Scientist: The surface this antibody Fv covers is mostly beta strand, bordered by loops and a little helix, with hydrophobic side chains lying among charged ones. It belongs to a DUF951 domain-containing protein from the Terrabacteria group.

The target sequence is: MISNDEYQLDSIVEMKKAHPCLSKSKQFKVVRLGADIKIKCLGCGNIIMLERNDFNSKVKKILKK

The starting antibody is: VH: EVQLVESGPSLVKPSQTLSLTCSVTGDSITRNYWNWIRKFPGNKLEFMGYISYSGRTTYKPSLKSRISITRDTSKNQYFLQLNSVTAEDTATYYCARRHEIDGLILPAIGYWGQGTSVTVSS VL: DIQMTQTTSSLSASLGDGITISCRASQDISNQLNWYQQKPDGTVKLLIYYANRLQSGVPSRFSGSGSGTDYSLTISNLEQEDIATYFCQQTKELPWTFGGGTKLEIK

Predicted structure:
């Protein structure tokens, strides 16, 4: 589980599970911070939303801070 | 199939509290995000707020002093309370769930209730 | 707050026509724009999310386009069932806001 200070707006992360799109990308860009976080799939461009604690538990690693 | 049904009084007096219930079938309110949206006379839609799958709430700032969204997970219901209503709160009220693709939750609204009309009048 | 403007409040067209409904944001919303349809019976459904993604079960004659501040919903080959009011919504920043709606009538 990562902490909130390990990433910021525009950070790129690898998620533990791939986005179910044609590219099957695991890479996401952080596009909104807060109690809810938005991340953009770098494969298909879809934006998803989840609680920040949930996001922190689902990140495999930070690719770009 | 996910269904949302609003219930509550159709008439509320000014200064009272408007209380509405959303009854959910076909999904658990401990998953996804559950929203309240209202439509004023003249077709103006307003996002009011939501309760998350963990029970955390987020409100439109202009309503924050008057609004409360709560839930009862044992009944699979969530609620709107709007305090100190005026005629300007007359609207059709909708409960709504976010769109979801393979368990990933999008900001868009995927399911809307049919709406319940509420008039605030003496 | 981000203001959403649908300058056309009502629109009349014939069966088989194509129409375009415009939606403008007061600032860049980076394609975080949804389209909804409200039928005369009051039912609301999602048509388009993220500016141009077609929701499952929505006919392919519906499409979304645009970027930045300017977005459009296009309906081709109009059918009787398309009589509805159409709303855009931004989800870039809270509070999320809707356009004023465009009522479509078939003559």
């Amino acid at each position: 589980m990562i902490s909130n200070d390990e990433y910021q707006l525009d950070s790129i992360v690898e998620m533990k599970k791939a986005h179910p799109c044609l590219s099957k990308s695991k890479q996401f860009k952080v596009v909104r911070l807060g109690a809810d976080i938005k991340i953009k799939c770098l494969g298909c461009g879809n934006i998803i939303m989840l609680e920040r604690n949930d996001f922190n538990s689902k990140v495999k690693k930070i690719l770009k801070k | 199939e996910v269904q949302l049904v609003e219930s509550g009084p159709s008439l509320v007096k000014p200064s009272q509290t408007l209380s509405l219930t959303c009854s959910v079938t076909g999904d658990s309110i401990t998953r996804n995000y559950w929203n309240w949206i209202r439509k004023f006379p003249g077709n103006k839609l307003e996002f009011m707020g939501y309760i998350s799958y963990s029970g955390r709430t987020t409100y439109k700032p202009s309503l924050k002093s008057r609004i409360s969204i709560t839930r009862d997970t044992s009944k699979n219901q969530y609620f709107l309370q709007l305090n100190s209503v005026t005629a300007e709160d007359t609207a059709t009220y909708y409960c709504a769930r976010r769109h979801e693709i393979d368990g990933l939750i999008l900001p868009a609204i995927g399911y809307w209730g049919q709406g319940t009309s509420v008039t605030v009048s003496s | 707050d981000i203001q959403m403007t649908q300058t056309t409040s009502s629109l009349s067209a014939s069966l088989g026509d194509g129409i375009t409904i415009s939606c403008r944001a007061s600032q860049d919303i980076s394609n975080q724009l949804n389209w909804y349809q409200q039928k005369p019976d009051g039912t609301v459904k999602l048509l388009i999310y993220y500016a141009n993604r077609l929701q499952s079960g929505v006919p392919s004659r519906f499409s979304g386009s645009g970027s930045g501040t300017d977005y459009s919903l296009t309906i081709s080959n109009l059918e009787q069932e398309d009589i509805a009011t159409y709303f855009c919504q931004q989800t870039k920043e809270l509070p999320w806001t809707f356009g004023g709606g465009t009522k479509l009538e078939i003559k």

Colleague: Every structure and outcome here is a computed prediction, and none has been measured. Residues are numbered sequentially along each chain, without an antibody numbering scheme.

Scientist: In CDR-H2, heavy-chain Tyr53 rests against target Glu51 and hydrogen bonds to its backbone and to target Asp54. What does Tyr53Phe do?

Colleague: The calculation strongly disfavors it, so the starting design stays. The variant has no reliable pose from which to read contacts. Since only the hydroxyl is removed, its hydrogen bonding probably helps anchor the antibody.

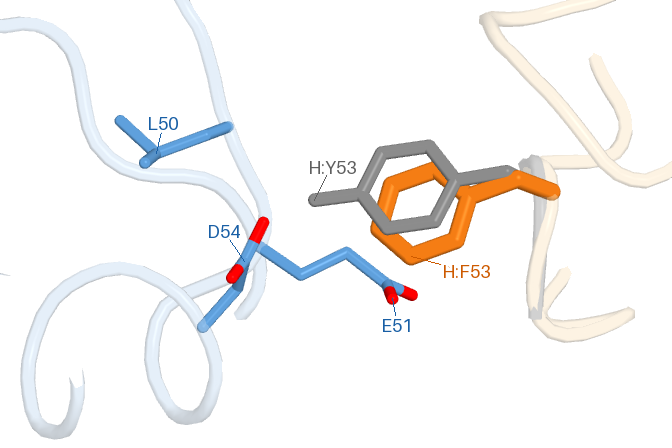
Heavy-chain Tyr53Phe is overlaid on the earlier pose, with the old side chain gray, the new one orange, and target Leu50, Glu51 and Asp54 blue. Throughout, dashed lines are the polar contacts of just the one model drawn; only those that persist from model to model count as bonds in the text.

Scientist: Light-chain Tyr49, in the framework, only grazes target Asn46. How about Tyr49Gln?

Colleague: That is disfavored, and tyrosine stays. Glutamine grazes the same residue, so the contacts don't explain the loss.

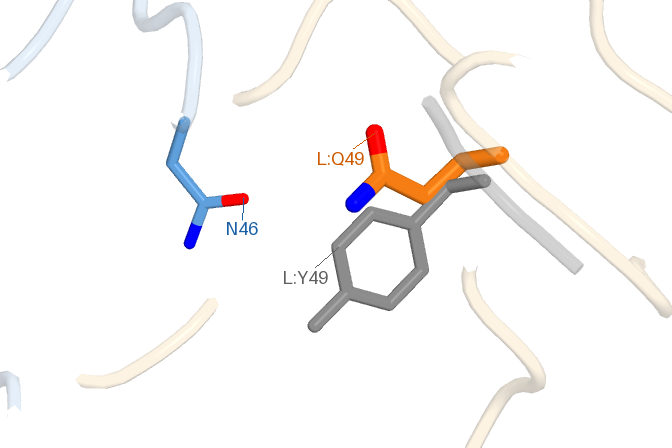
Light-chain Tyr49Gln is shown beside target Asn46.

Scientist: Heavy-chain Tyr33, in CDR-H1, lies against target Asp36 and hydrogen bonds to it and to the backbone of target Glu51. What happens with Tyr33Gly?

Colleague: It is heavily disfavored and dropped. No dependable binding arrangement emerges. Glycine gives up both ring and hydroxyl and may loosen the loop, and any of these could contribute.

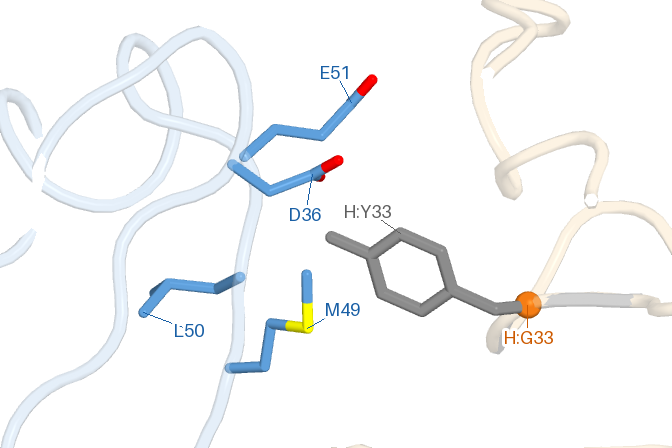
Heavy-chain Tyr33Gly is overlaid on the earlier pose near target Asp36, Met49, Leu50 and Glu51.

Scientist: Light-chain Trp96, in CDR-L3, presses against target Met49. What about Trp96Tyr?

Colleague: The calculation disfavors it by a wide margin, so tryptophan remains. The variant cannot be placed on the target with confidence. I infer that the smaller, more polar ring fills the space beside the methionine poorly.

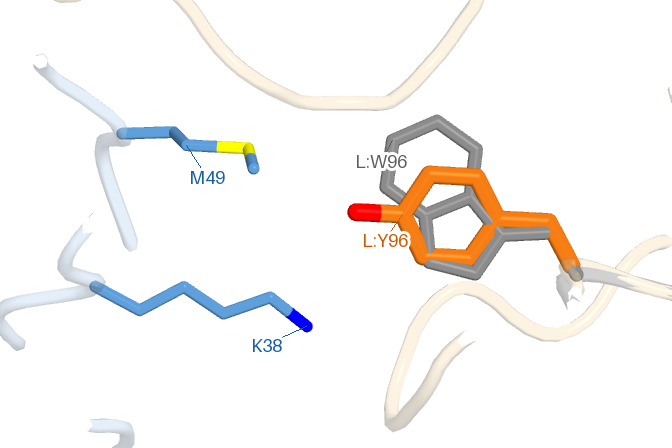
Light-chain Trp96Tyr is overlaid on the earlier pose near target Lys38 and Met49.

Scientist: Light-chain Gln32, in CDR-L1, hydrogen bonds to target Lys38 and sits against target Ile47. How does Gln32Glu fare?

Colleague: It is strongly favored and becomes the best design so far. Glutamate keeps the isoleucine contact and forms a salt bridge with the lysine. Its shape is almost that of glutamine, so the gain likely comes from adding a complementary charge where the side chain already fits.

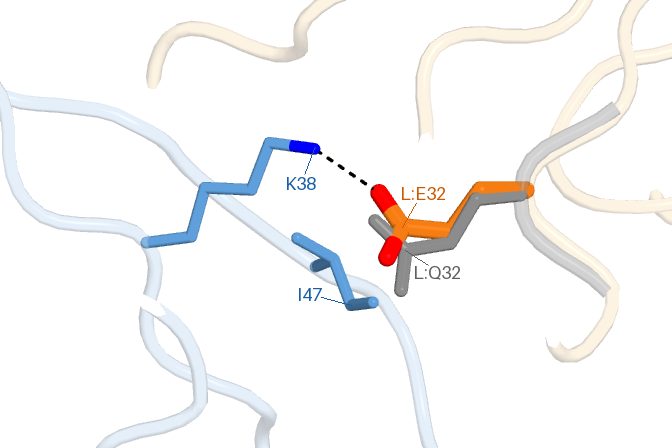
Light-chain Gln32Glu is shown with target Lys38 and Ile47.

Scientist: Building on that, what about heavy-chain Arg98Asn in CDR-H3? The arginine just brushes target Met49.

Colleague: The calculation favors it, and it is carried forward. Asparagine itself makes equally little contact, but heavy-chain Tyr33 and Tyr50 now pack against target Met49, and heavy-chain Pro107 against target Lys38. The benefit seems indirect: removing a long, charged side chain may let its neighbors settle closer.

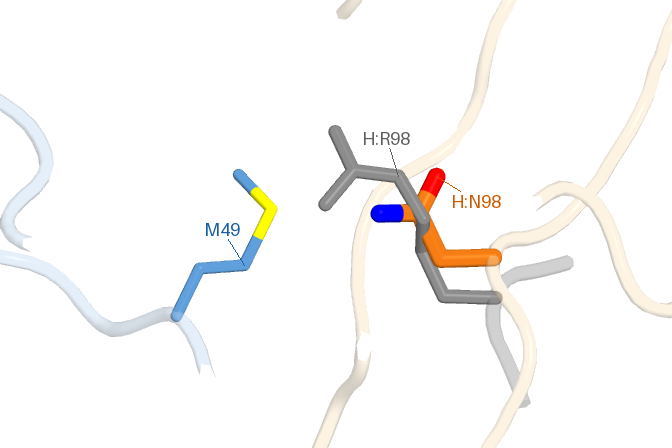
Heavy-chain Arg98Asn is shown near target Met49.

Scientist: Heavy-chain Arg56, in CDR-H2, touches target Ala35 and forms salt bridges with target Asp36 and Glu51. What comes of Arg56Gly?

Colleague: It is neither favored nor disfavored, so arginine stays. Glycine has no lasting target contact, while heavy-chain Ser54 gains a backbone hydrogen bond to target Glu51. The salt bridges may offer little net benefit, perhaps because pairing those charges costs them contact with water.

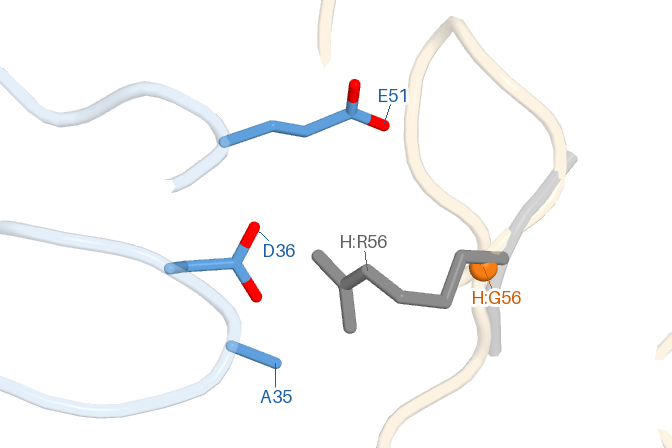
Heavy-chain Arg56Gly is shown with target Ala35, Asp36 and Glu51.

Scientist: And if heavy-chain Arg56Leu replaces that same salt-bridging arginine with something hydrophobic?

Colleague: Again the result is level, and the mutation is not kept. Leucine only skims target Glu51, and the same heavy-chain Ser54 bond appears. With three such different residues faring alike, this position looks permissive.

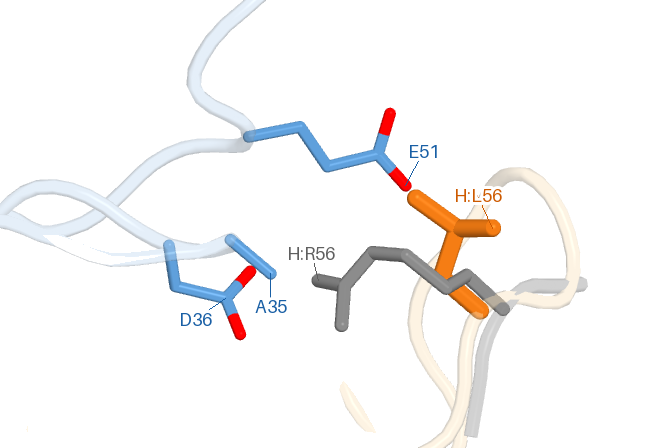
Heavy-chain Arg56Leu is shown with target Ala35, Asp36 and Glu51.

Scientist: In the best design so far, heavy-chain Leu104 in CDR-H3 lies across target His19, Pro20 and Ile48. What does Leu104Gly do?

Colleague: The calculation has no clear preference, and leucine is retained. Glycine leaves just a glancing contact with target Ile48, which suggests that the leucine's packing contributes little overall.

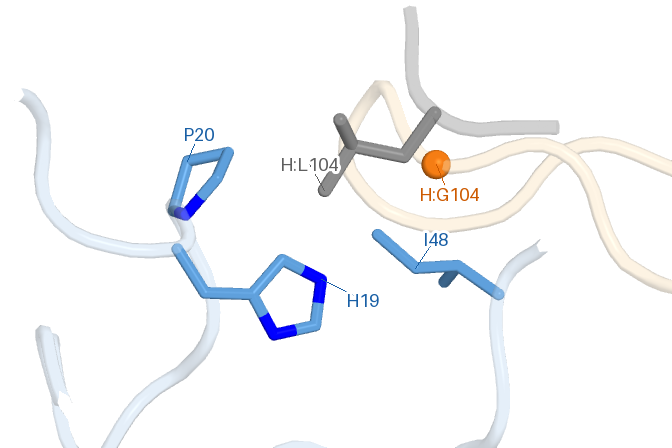
Heavy-chain Leu104Gly is shown with target His19, Pro20 and Ile48.

Scientist: In the same loop, heavy-chain Asp102 leans on target Pro20. How about Asp102His?

Colleague: It comes out about even and is set aside. Histidine still touches the proline and adds a hydrogen bond to its backbone. That bond may simply replace one to water.

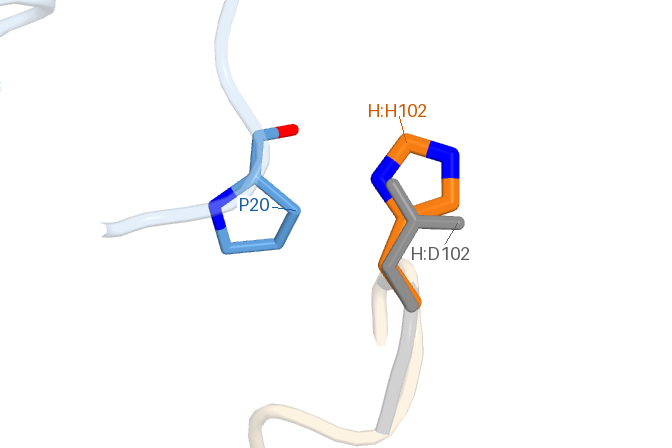
Heavy-chain Asp102His is shown beside target Pro20.

Scientist: Light-chain Lys92, in CDR-L3, hydrogen bonds through its backbone to target Lys38. What if Lys92Glu reverses its charge?

Colleague: Little changes in the calculation, so lysine stays. Glutamate keeps that bond and gains a backbone hydrogen bond and a salt bridge with target Arg32, while light-chain Leu94 loses its packing against that arginine. The gains and the loss may cancel.

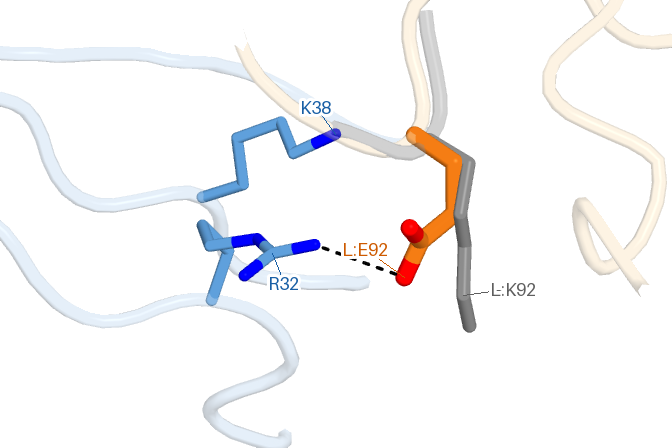
Light-chain Lys92Glu is shown with target Arg32 and Lys38.

Scientist: Heavy-chain Leu106, in CDR-H3, is only loosely in touch with target Ile47, Ile48 and Met49. How does Leu106Val fare?

Colleague: Neither residue is clearly favored, and leucine remains. Valine brushes just the isoleucines, and light-chain Leu94 again leaves target Arg32. There was probably little packing to lose by shortening this side chain.

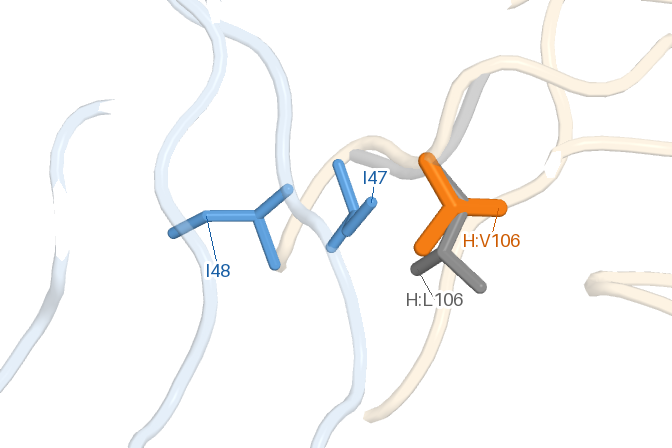
Heavy-chain Leu106Val is shown with target Ile47 and Ile48.

Scientist: Light-chain Tyr50, in CDR-L2, hydrogen bonds to target Lys40 and rests on target Ile47. What about Tyr50Leu?

Colleague: It is roughly a tie, so tyrosine is kept. Leucine loses the hydrogen bond but packs against target Asn46 and Ile47. Covering that patch may be all this position needs to do.

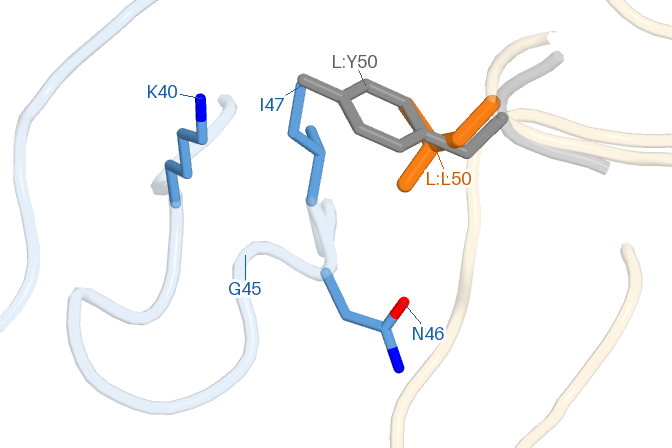
Light-chain Tyr50Leu is shown with target Lys40, Gly45, Asn46 and Ile47.

Scientist: Back at heavy-chain Leu106, with its faint contacts from target Ile47 to Met49, what does Leu106Tyr do?

Colleague: This variant is favored by the calculation and becomes the best design so far. Tyrosine hydrogen bonds to target His19 and packs against target Asn46 and Ile48. Its length and polar tip probably reach a surface that leucine and valine cannot.

Other contacts shift too. Light-chain Tyr50 trades its bond to target Lys40 for one to the backbone of target Gly45, and packs on that glycine and target Asn46. Heavy-chain Tyr50 leaves target Met49, and heavy-chain Pro107 leaves target Lys38.

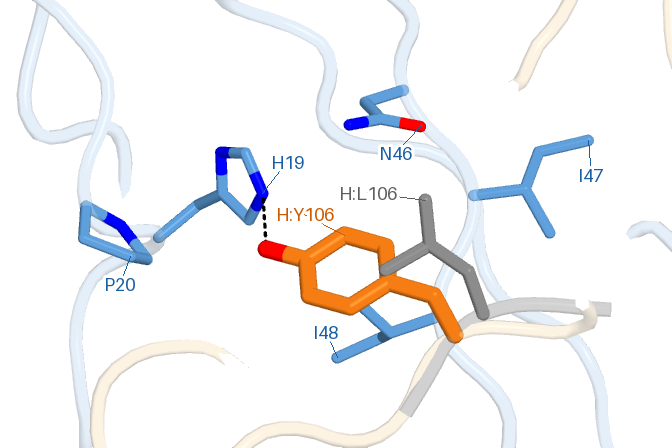
Heavy-chain Leu106Tyr is shown with target His19, Pro20, Asn46, Ile47 and Ile48.

Scientist: Heavy-chain Ser52, in CDR-H2, sits against target Glu51 and hydrogen bonds to it. What happens with Ser52Tyr?

Colleague: The calculation disfavors it, and serine stays. Tyrosine touches target Asp36 and Glu51, but its hydrogen bond goes to the aspartate. Heavy-chain Tyr50 regains target Met49, while heavy-chain Arg56 loses its contact with target Ala35 and its salt bridge to target Asp36. Since that arginine looked dispensable, crowding or the lost serine bond is the likelier cause.

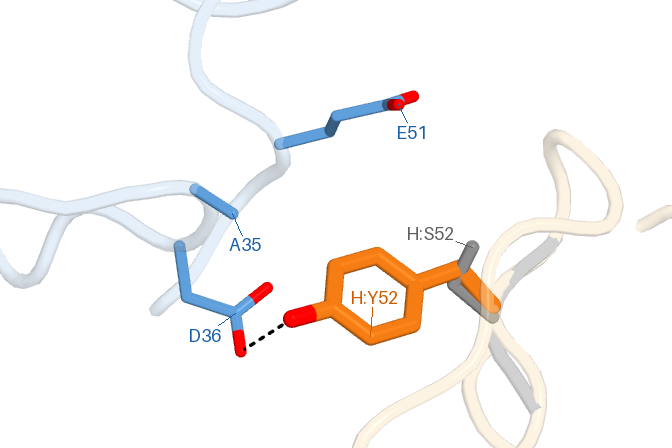
Heavy-chain Ser52Tyr is shown with target Ala35, Asp36 and Glu51.

Scientist: Heavy-chain Ile105, in CDR-H3, makes a backbone-to-backbone hydrogen bond with target Met49. How about Ile105Pro?

Colleague: It is strongly disfavored and left behind. The backbone bond survives, and heavy-chain Tyr33, Tyr50 and Tyr106 gain packing on target Leu50, Met49 and Ile47, respectively. However, heavy-chain Leu104 and Tyr106 lose their contacts with target His19, and that tyrosine also comes off target Asn46. Proline's rigid ring probably bends the loop into a less suitable shape.

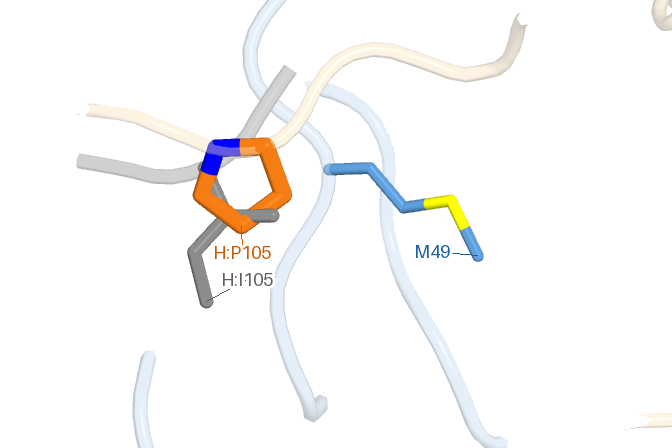
Heavy-chain Ile105Pro is shown beside target Met49.

Scientist: Light-chain Glu32 has its salt bridge to target Lys38 and its contact with target Ile47. What does Glu32Asn do?

Colleague: Asparagine is disfavored, so glutamate stays. The shorter side chain hydrogen bonds to the lysine but no longer packs on the isoleucine. Light-chain Lys92 loses its backbone bond to that lysine and light-chain Tyr50 its packing on target Gly45, although heavy-chain Pro107 regains the lysine. Both neutral amides trail glutamate, which points to charge, with reach possibly helping.

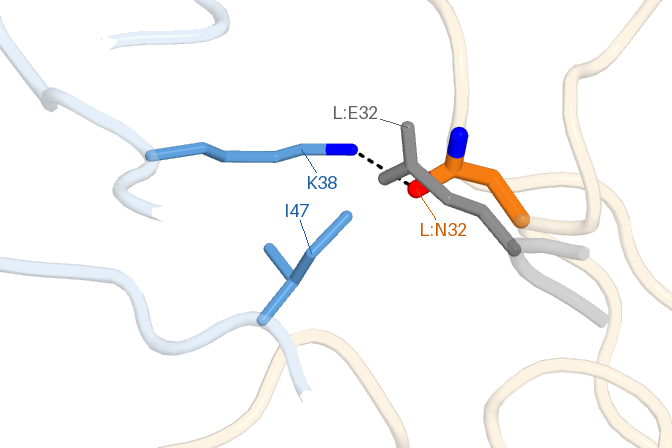
Light-chain Glu32Asn is shown with target Lys38 and Ile47.

Scientist: Heavy-chain Tyr50, in CDR-H2, hydrogen bonds to target Asp36. How does Tyr50Phe fare?

Colleague: The calculation is essentially indifferent, and tyrosine is retained. Phenylalanine loses the bond but packs against target Asp36 and Met49, which may compensate. Compare heavy-chain Tyr53: the predicted cost of removing a hydroxyl depends greatly on where it sits.

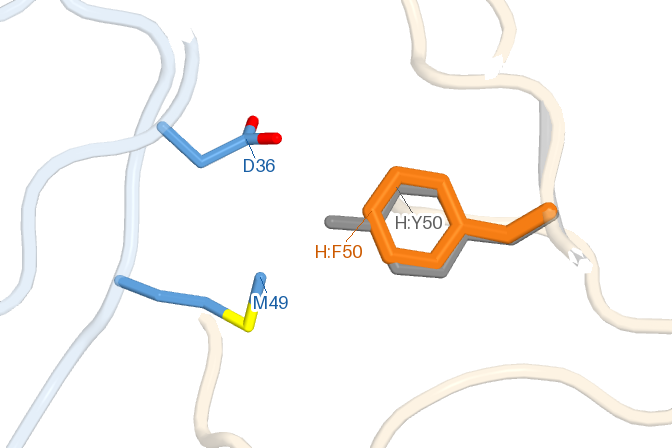
Heavy-chain Tyr50Phe is shown with target Asp36 and Met49.

Scientist: Which design comes out best overall?

Colleague: The one combining light-chain Gln32Glu with heavy-chain Arg98Asn and Leu106Tyr. It is strongly favored over the start, and its interface is predicted with confidence.

Its sequence is: VH: EVQLVESGPSLVKPSQTLSLTCSVTGDSITRNYWNWIRKFPGNKLEFMGYISYSGRTTYKPSLKSRISITRDTSKNQYFLQLNSVTAEDTATYYCARNHEIDGLIYPAIGYWGQGTSVTVSS VL: DIQMTQTTSSLSASLGDGITISCRASQDISNELNWYQQKPDGTVKLLIYYANRLQSGVPSRFSGSGSGTDYSLTISNLEQEDIATYFCQQTKELPWTFGGGTKLEIK

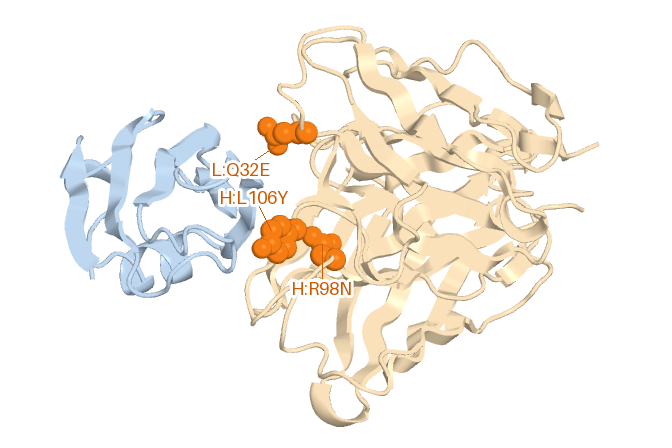
The whole final complex shows the target in pale blue and the antibody in pale orange, with side chains that differ from the start as orange spheres.

Scientist: So what does this target want from a binder?

Colleague: The predictions favor an antibody that covers the target strand around Ile47, Ile48 and Met49 and matches the polar groups nearby. On the light chain, that means glutamate at 32 facing target Lys38 and tryptophan at 96 against target Met49. On the heavy chain, it means tyrosines at 33 and 53 for the acidic patch of target Asp36, Glu51 and Asp54, a small hydrogen-bonding residue at 52, asparagine over arginine at 98, and tyrosine at 106 reaching target His19.

They disfavor trimming the aromatic anchors at heavy-chain 33 and 53 or light-chain 96, a bulky ring at heavy-chain 52, proline at heavy-chain 105, and glutamine at light-chain 49. Heavy-chain 50, 56, 102 and 104 and light-chain 50 and 92 tolerate the individual mutations tried. An extra hydrogen bond or salt bridge does not by itself improve predicted binding; it seems to help most when the side chain also fits its surroundings.